# Designing a nanobody against endoribonuclease YbeY

Target, YbeY from Spirochaetota: MKTEYMIEYDDKEYKKNIPQKDVVAWVDSVLKKLDKSDYFLSVVFTDNDRIREINKEFRGKNNETDVLSFSQIEGDDFGFENKFLGDVVIAVPYTENQAKELGHDLFTEVKYLILHGILHLLGYDHDENEEGEMSMLEKKIYNELTGDIIE

Starting nanobody: QVQLQESGGGLVQAGESLRLSCAASGGTSSINAYGWFRQAPGKEREFVASIFVKNGATYAMDFVKGRFTISRDNSKNTLYLQMNSLKPEDTAVYYCAAAKRSFLVRYPSLYDYWGQGTQVTVSS

Computed backbone of the complex, before any changes:
Amino acid sequence: MKTEYMIEYDDKEYKKNIPQKDVVAWVDSVLKKLDKSDYFLSVVFTDNDRIREINKEFRGKNNETDVLSFSQIEGDDFGFENKFLGDVVIAVPYTENQAKELGHDLFTEVKYLILHGILHLLGYDHDENEEGEMSMLEKKIYNELTGDIIE
Amino acid sequence: QVQLQESGGGLVQAGESLRLSCAASGGTSSINAYGWFRQAPGKEREFVASIFVKNGATYAMDFVKGRFTISRDNSKNTLYLQMNSLKPEDTAVYYCAAAKRSFLVRYPSLYDYWGQGTQVTVSS
């Protein structure tokens, strides 16, 4: 059964540079690579103020961030009927600035953040540095799906 | 404005079943998710289950998984919570809620509309 993803834009201008069908295709490829094709998630593209409010309210932090992930799966019971992984929230203006600093286009950076968010939803968020298990997995999967090398 | 009215609560014995209903009226075309929450005395309001309007998918917390089923009858604009194998721990006021957004569905602050609640009491 094909599950429809929840893709939301807080500003219609974000969709111009982050087309919904491209996001869907990327999510499909990531989930397929991770053997999670029957799962779905929510991806929300928002502004810096809104992600700060969400971060403060639900994480107790008051700082800017480019991405937040909110897992809806407790424990490791992926055999249940709960096919909803959770939410990935992305701050578009913050991501635009990062893309410019790194020399990437915006959607390249968005793809990385979506992958990062999905891995976090699956419970891989134990790394505190770039050489940790999650960071290495992110780079490996991204490179395999795009043919690009990320640092 | 969306209005939500719960019904079907009451006193039952442990092990029994109960079905809660929530009638939704008003501008429901703007709603993308519905949820059930509960609040036991002296506790915070707790997420139970939700249903996404767009794809009909459901999500329920582990502590009720297999016992409670959320469903929706689109033709009647009515949300249901079927509660089986009830335990004294399930005693709470149960609230129906509706959200314009379909993200962060387990968090009460993201729901825009709330019912008044219906009491469920499970005696041992």

All structures and outcomes here are computed predictions, with no measured affinities behind them.

## Round 1: Asn55 and Leu110

With phenylalanine in place of the binder's Asn55 and methionine in place of Leu110, predicted affinity increases over the starting design. In CDR2, Asn55 hydrogen-bonds to the backbone of target Glu4, whereas the new ring lies against target Lys2, Tyr5, Met6 and Phe40. In CDR3, methionine keeps leucine's contact with target Phe58. Burying more nonpolar surface at 55 may explain the gain, though neither change is tested alone. Both enter the template, the best design so far, on which each round builds and against which it is judged.

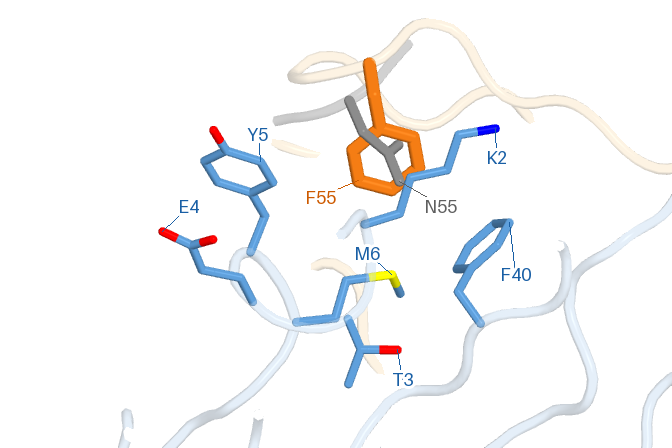
Phenylalanine (orange) in place of Asn55 (gray), with target residues including Lys2, Tyr5, Met6 and Phe40 in blue. Each close-up shows one of several predicted models, with close polar atoms joined by dashes; the text follows the consensus of the predictions, so the two can differ.

## Round 2: Tyr59 and Arg106

With arginine in place of Tyr59 and serine in place of Arg106, predicted binding is weaker. The CDR2 tyrosine hydrogen-bonds to target Gln72 and rests against Gln72, Asn82 and Phe84; arginine retains only Phe84. In CDR3, the short serine also lets go of Gln72. New hydrogen bonds elsewhere apparently cannot compensate, and the template stands.

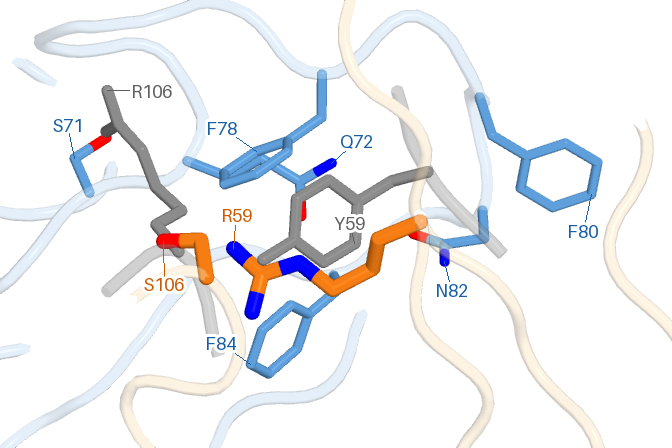
Arginine in place of Tyr59 and serine in place of Arg106, near target Gln72, Asn82 and Phe84.

## Round 3: Phe55 and Ser102

Set against the template, a variant with histidine in place of Phe55 and arginine in place of Ser102 shows inferior predicted binding. Histidine keeps target Met6 but loses Lys2, Tyr5 and Phe40, suggesting that a smaller, more polar ring covers this patch poorly. In CDR3, arginine touches target Met6 just as serine does. Neither change is kept.

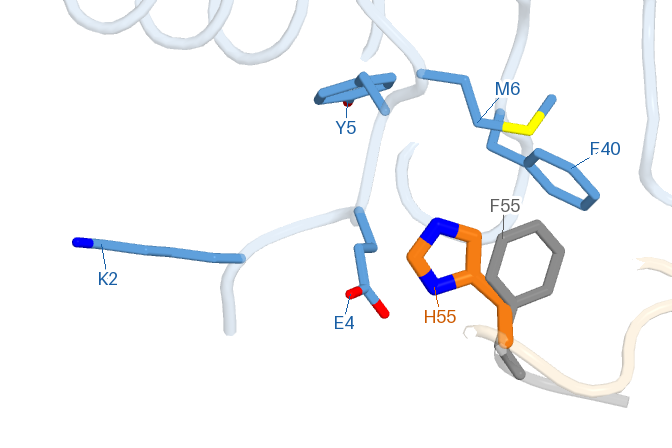
Histidine in place of Phe55, near target Lys2, Tyr5, Met6 and Phe40.

## Round 4: Phe52 and Ser102

Taken together, aspartate in place of Phe52 and arginine in place of Ser102 appear to disfavor modelled binding strongly. In the template, Phe52 of CDR2 nestles among target Met6, Phe40 and Phe84, where burying a charge would probably be costly. The variant cannot be placed reliably on the target, so its contacts are unknown. It is discarded.

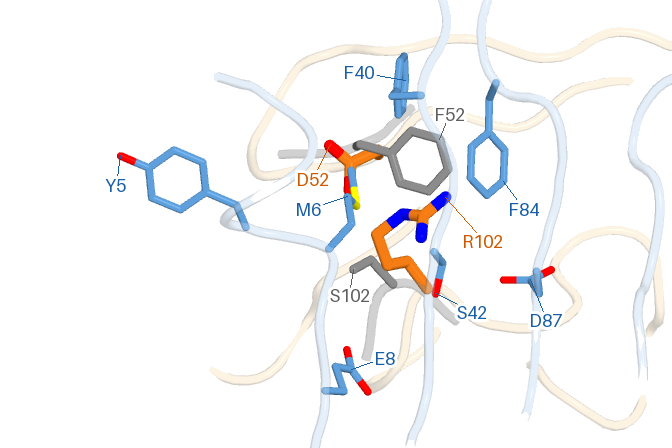
Aspartate in place of Phe52 and arginine in place of Ser102, with target Met6, Glu8, Phe40 and Phe84.

## Round 5: Phe103 and Tyr107

With aspartate in place of Phe103 and histidine in place of Tyr107, the binder is predicted to bind far less tightly. In the template's CDR3, Phe103 meets target Val44, Ile54, Asp87 and Val89, while Tyr107 leans on target Phe58 and Phe70. Aspartate could sacrifice nonpolar contact and repel Asp87, but no dependable model of the complex emerges to show this. The template stays.

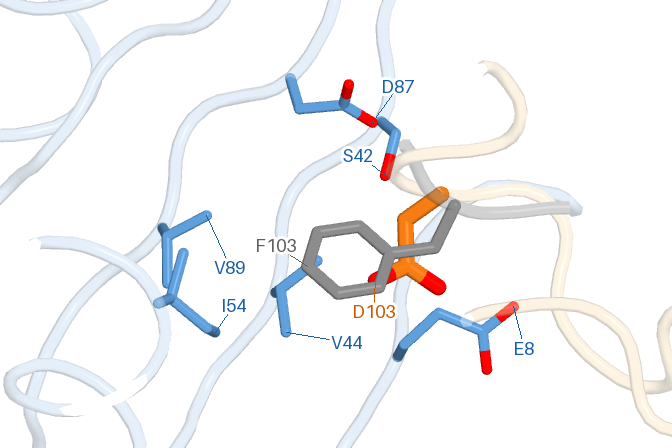
Aspartate in place of Phe103, with target Val44, Ile54, Asp87 and Val89.

## Round 6: Phe52 and Tyr107

With valine in place of Phe52 and arginine in place of Tyr107, computed affinity falls sharply relative to the template. The variant's position on the target is uncertain, leaving only the old contacts as clues. Valine may be too short to span target Met6, Phe40 and Phe84, and arginine may fit target Phe58 and Phe70 less well than a ring. Both are dropped.

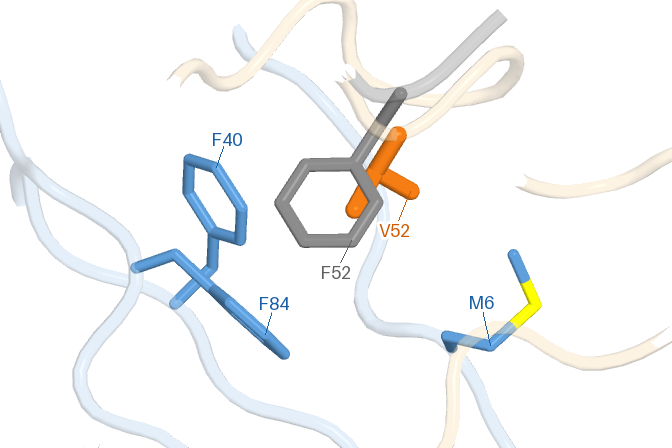
Valine in place of Phe52, with target Met6, Phe40 and Phe84.

## Round 7: Tyr107 and Ser109

Binding with asparagine in place of Tyr107 and lysine in place of Ser109 is predicted to be weaker. Asparagine reaches target Phe58 but not Phe70. Nearby in CDR3, lysine turns serine's hydrogen bond with target Glu57 into a salt bridge. The charge pair seemingly cannot make up for the missing ring, and neither change is adopted.

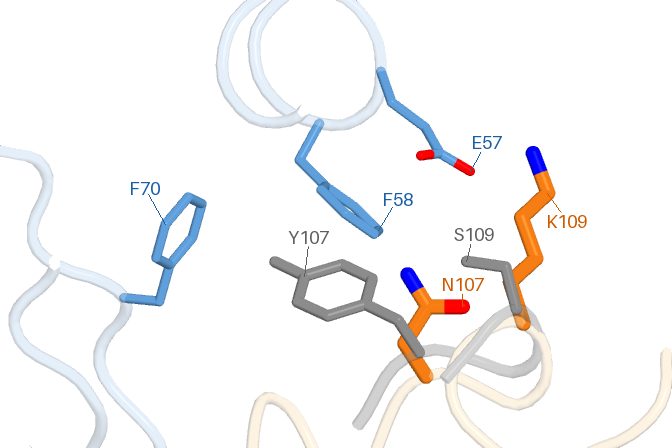
Asparagine in place of Tyr107 and lysine in place of Ser109, near target Glu57, Phe58 and Phe70.

## Round 8: Tyr107 and Ser109

A variant with alanine in place of Tyr107 and glycine in place of Ser109 is compared with the template, and its modelled binding is inferior. Alanine keeps target Phe58 but loses Phe70, glycine forfeits the bond to target Glu57, and binder Met110 slips off Phe58. These small residues probably leave the target's helix poorly covered. The template is unchanged.

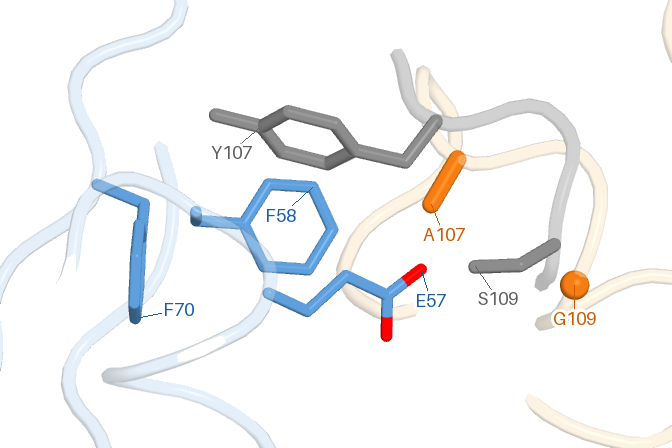
Alanine in place of Tyr107 and glycine in place of Ser109, near target Glu57, Phe58 and Phe70.

## Round 9: Ala57 and Phe103

As a pair, glycine in place of Ala57 and tyrosine in place of Phe103 appear to favor predicted binding. In CDR2, glycine gives up alanine's contact with target Phe40. The ring at 103 stays on target Val44 but trades Ile54, Asp87 and Val89 for contact with Glu8 and a hydrogen bond to Asp10. Binder Ser102 gains a hydrogen bond to target Glu8, and binder Leu104 picks up target Ile54. Tyrosine's hydroxyl plausibly suits this polar rim, although glycine may contribute too. Both join the template.

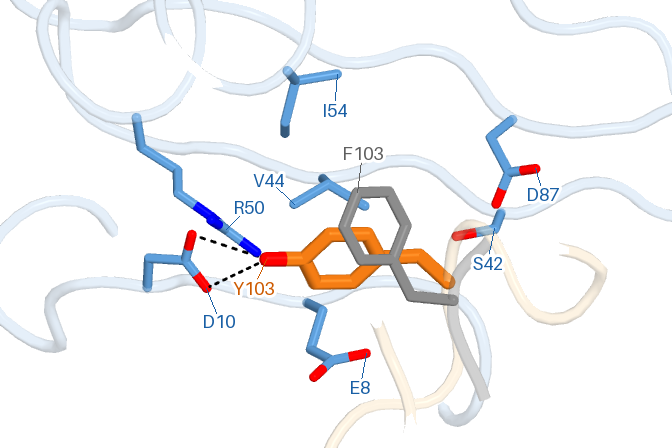
Tyrosine in place of Phe103, near target Glu8, Asp10 and Val44.

## Round 10: Phe52 and Arg106

With tyrosine in place of Phe52 and isoleucine in place of Arg106, the binder is expected to bind much less tightly. Tyrosine holds target Met6 but loses Phe40 and Phe84, perhaps because that nonpolar cluster cannot accommodate a hydroxyl. Isoleucine still touches target Gln72 but lacks arginine's hydrogen bond to it and salt bridge with target Glu74. Binder Tyr59 also loses Gln72. Neither change is retained.

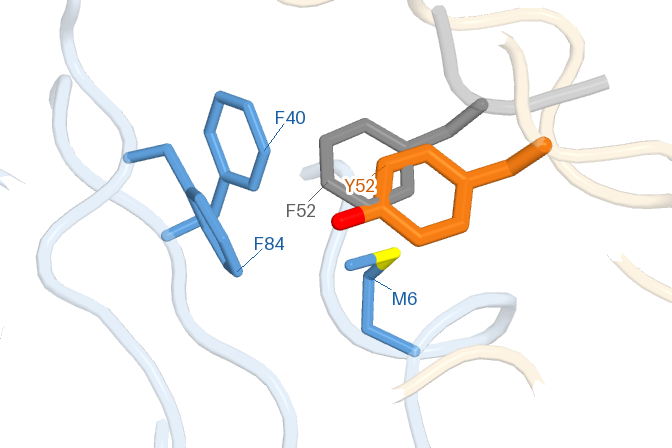
Tyrosine in place of Phe52, near target Met6, Phe40 and Phe84.

## Round 11: Phe52 and Tyr103

Predicted affinity with valine in place of Phe52 and glutamate in place of Tyr103 drops far below the template's, and the pair is set aside. No trustworthy bound arrangement is found to explain why. Valine may again underfill the cluster around target Phe40, while glutamate would remove the ring from target Val44 and bring negative charge toward Glu8 and Asp10.

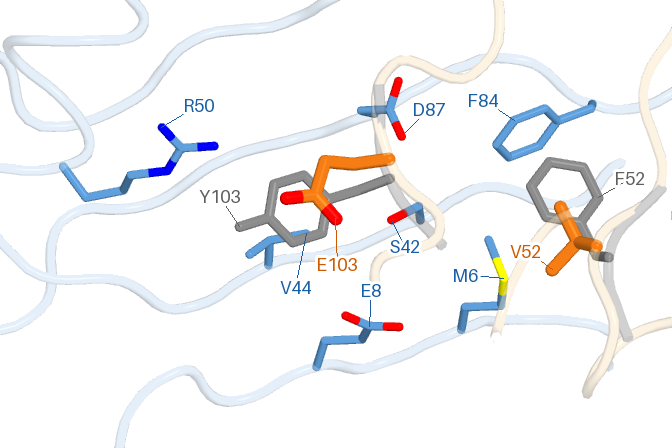
Valine in place of Phe52 and glutamate in place of Tyr103, with target Met6, Glu8, Val44 and Phe84.

## Round 12: Tyr59 and Tyr103

With asparagine in place of Tyr59 and isoleucine in place of Tyr103, computed binding is weaker. Asparagine still touches target Gln72 and Phe84 but loses Asn82 and the hydrogen bonding to Gln72. Isoleucine keeps target Val44 while losing Glu8 and Asp10. Each site seems to suit a long ring with a polar tip, and both tyrosines remain.

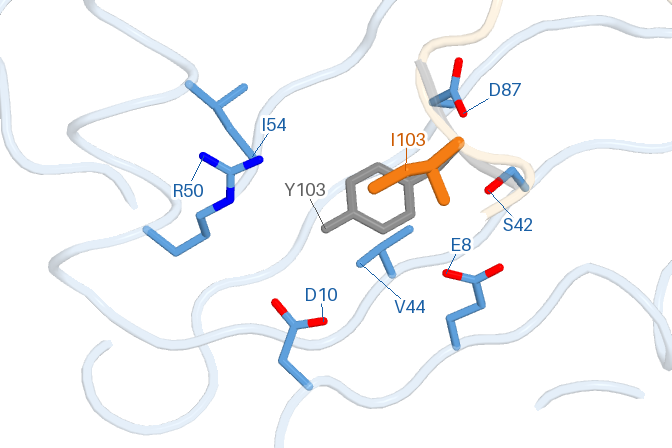
Isoleucine in place of Tyr103, near target Glu8, Asp10 and Val44.

## Round 13: Leu104 and Tyr107

Beside the template, a variant with serine in place of both Leu104 and Tyr107 has greatly inferior predicted binding. The template's Leu104 sits against target Ile54, Phe58, Phe70 and Asp87, sharing the phenylalanines with binder Tyr107. Small polar serines would presumably strip CDR3 of this hydrophobic contact, though the new complex is too uncertain to inspect. The template stands.

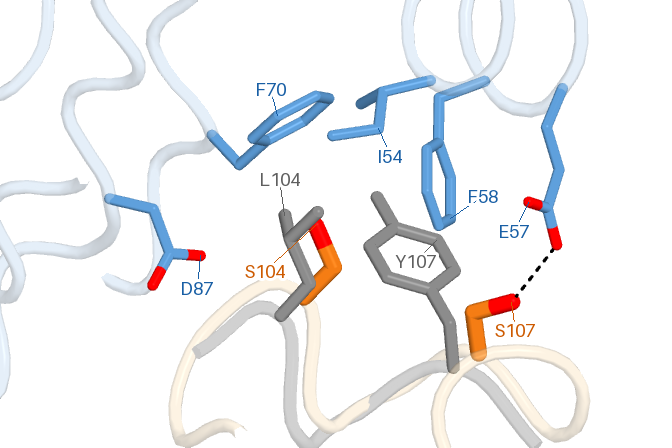
Serine in place of both Leu104 and Tyr107, with target Ile54, Phe58, Phe70 and Asp87.

## Round 14: Phe55 and Tyr107

Together, tryptophan in place of Phe55 and isoleucine in place of Tyr107 appear highly unfavorable for modelled binding. Tryptophan keeps target Met6 but exchanges Lys2 and Phe40 for Glu4, suggesting it is too bulky to sit as phenylalanine does. Isoleucine touches target Phe58 but misses Phe70, and binder Leu104 loses Phe58. Neither change goes forward.

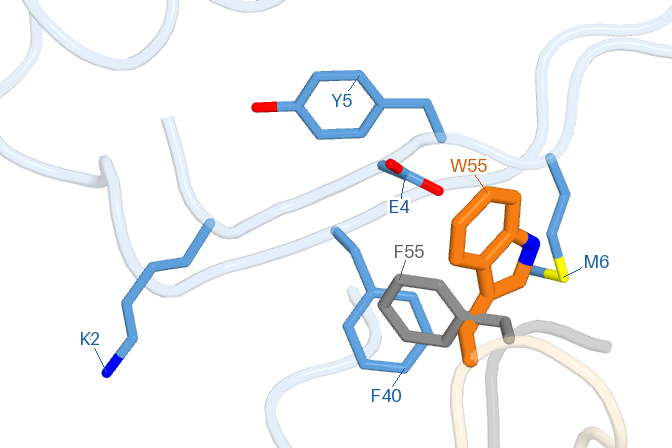
Tryptophan in place of Phe55, near target Lys2, Glu4, Met6 and Phe40.

## Round 15: Thr58 and Ser102

With isoleucine in place of both Thr58 and Ser102, the binder is predicted to bind more tightly. Ile102 gives up serine's side-chain hydrogen bond to target Glu8, keeps the backbone one, and lies along target Met6, Ile7, Glu8 and Ser42. Its neighbor Tyr103 switches its hydrogen bond from target Asp10 to Arg50 and gains Ile54 and Asp87. In CDR2, Ile58 only grazes target Phe40, Asn82 and Phe84, so position 102 is the likelier contributor, although it is not tested alone. Both changes are kept.

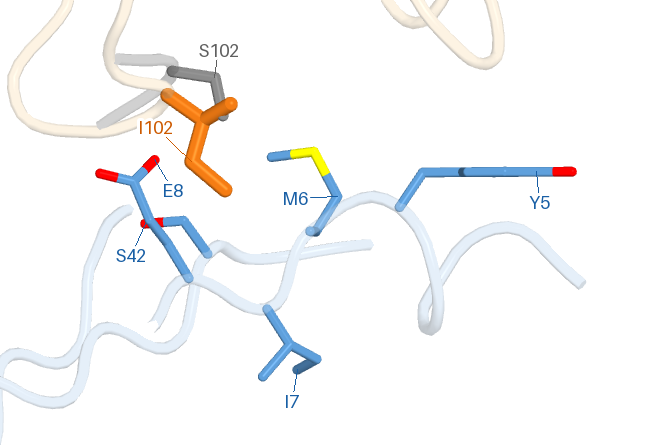
Isoleucine in place of Ser102, near target Met6, Ile7, Glu8 and Ser42.

## Round 16: Arg101 and Leu104

With proline in place of both Arg101 and Leu104, expected affinity decreases steeply from the template's. In the template's CDR3, Arg101 forms salt bridges with target Glu8 and Asp10, and the backbone of Leu104 hydrogen-bonds to target Asp87. Proline has neither a charge nor a backbone amide hydrogen, and it may distort the loop. Without a credible placement of the variant, this remains an inference. Both changes are discarded.

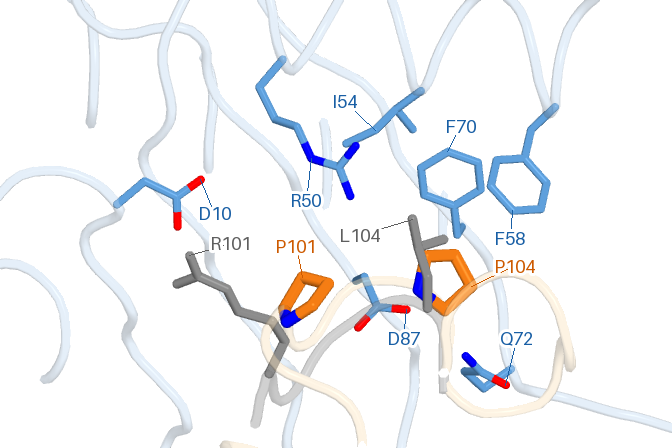
Proline in place of both Arg101 and Leu104, with target Asp10, Phe58, Phe70 and Asp87.

## What the target wants

The best design comes from round 15 and carries Phe55, Gly57, Ile58, Ile102, Tyr103 and Met110. Its predicted binding is far better than the starting nanobody's, with moderate confidence in the modelled interface.

Final nanobody: QVQLQESGGGLVQAGESLRLSCAASGGTSSINAYGWFRQAPGKEREFVASIFVKFGGIYAMDFVKGRFTISRDNSKNTLYLQMNSLKPEDTAVYYCAAAKRIYLVRYPSMYDYWGQGTQVTVSS

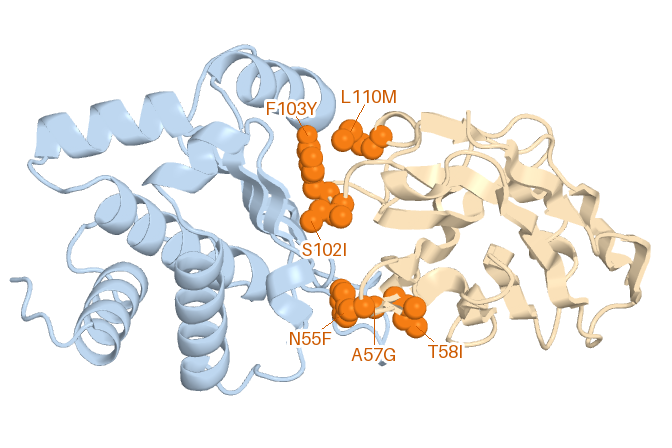
The final complex, with the target pale blue, the binder pale orange and side chains that differ from the start as orange spheres.

Because the changes come in pairs, preferences at single positions are inferred. In CDR2, the predictions favor phenylalanines at 52 and 55 over the nonpolar surface around target Met6 and Phe40, and tyrosine at 59 to reach target Gln72, Asn82 and Phe84.

In CDR3, they favor arginine at 101 beside target Glu8 and Asp10, isoleucine at 102 along target Met6 to Glu8, and a ring at 103 on target Val44, preferably with tyrosine's hydroxyl. Leucine at 104 and tyrosine at 107 cover the patch around target Phe58 and Phe70, while binder Arg106 and Ser109 attend to target Gln72 and Glu57.

The predictions disfavor designs that shrink Phe52 or make it polar, put histidine or tryptophan at 55, place an acid at 103, replace Tyr59 or Tyr107, or bring serine or proline to 104.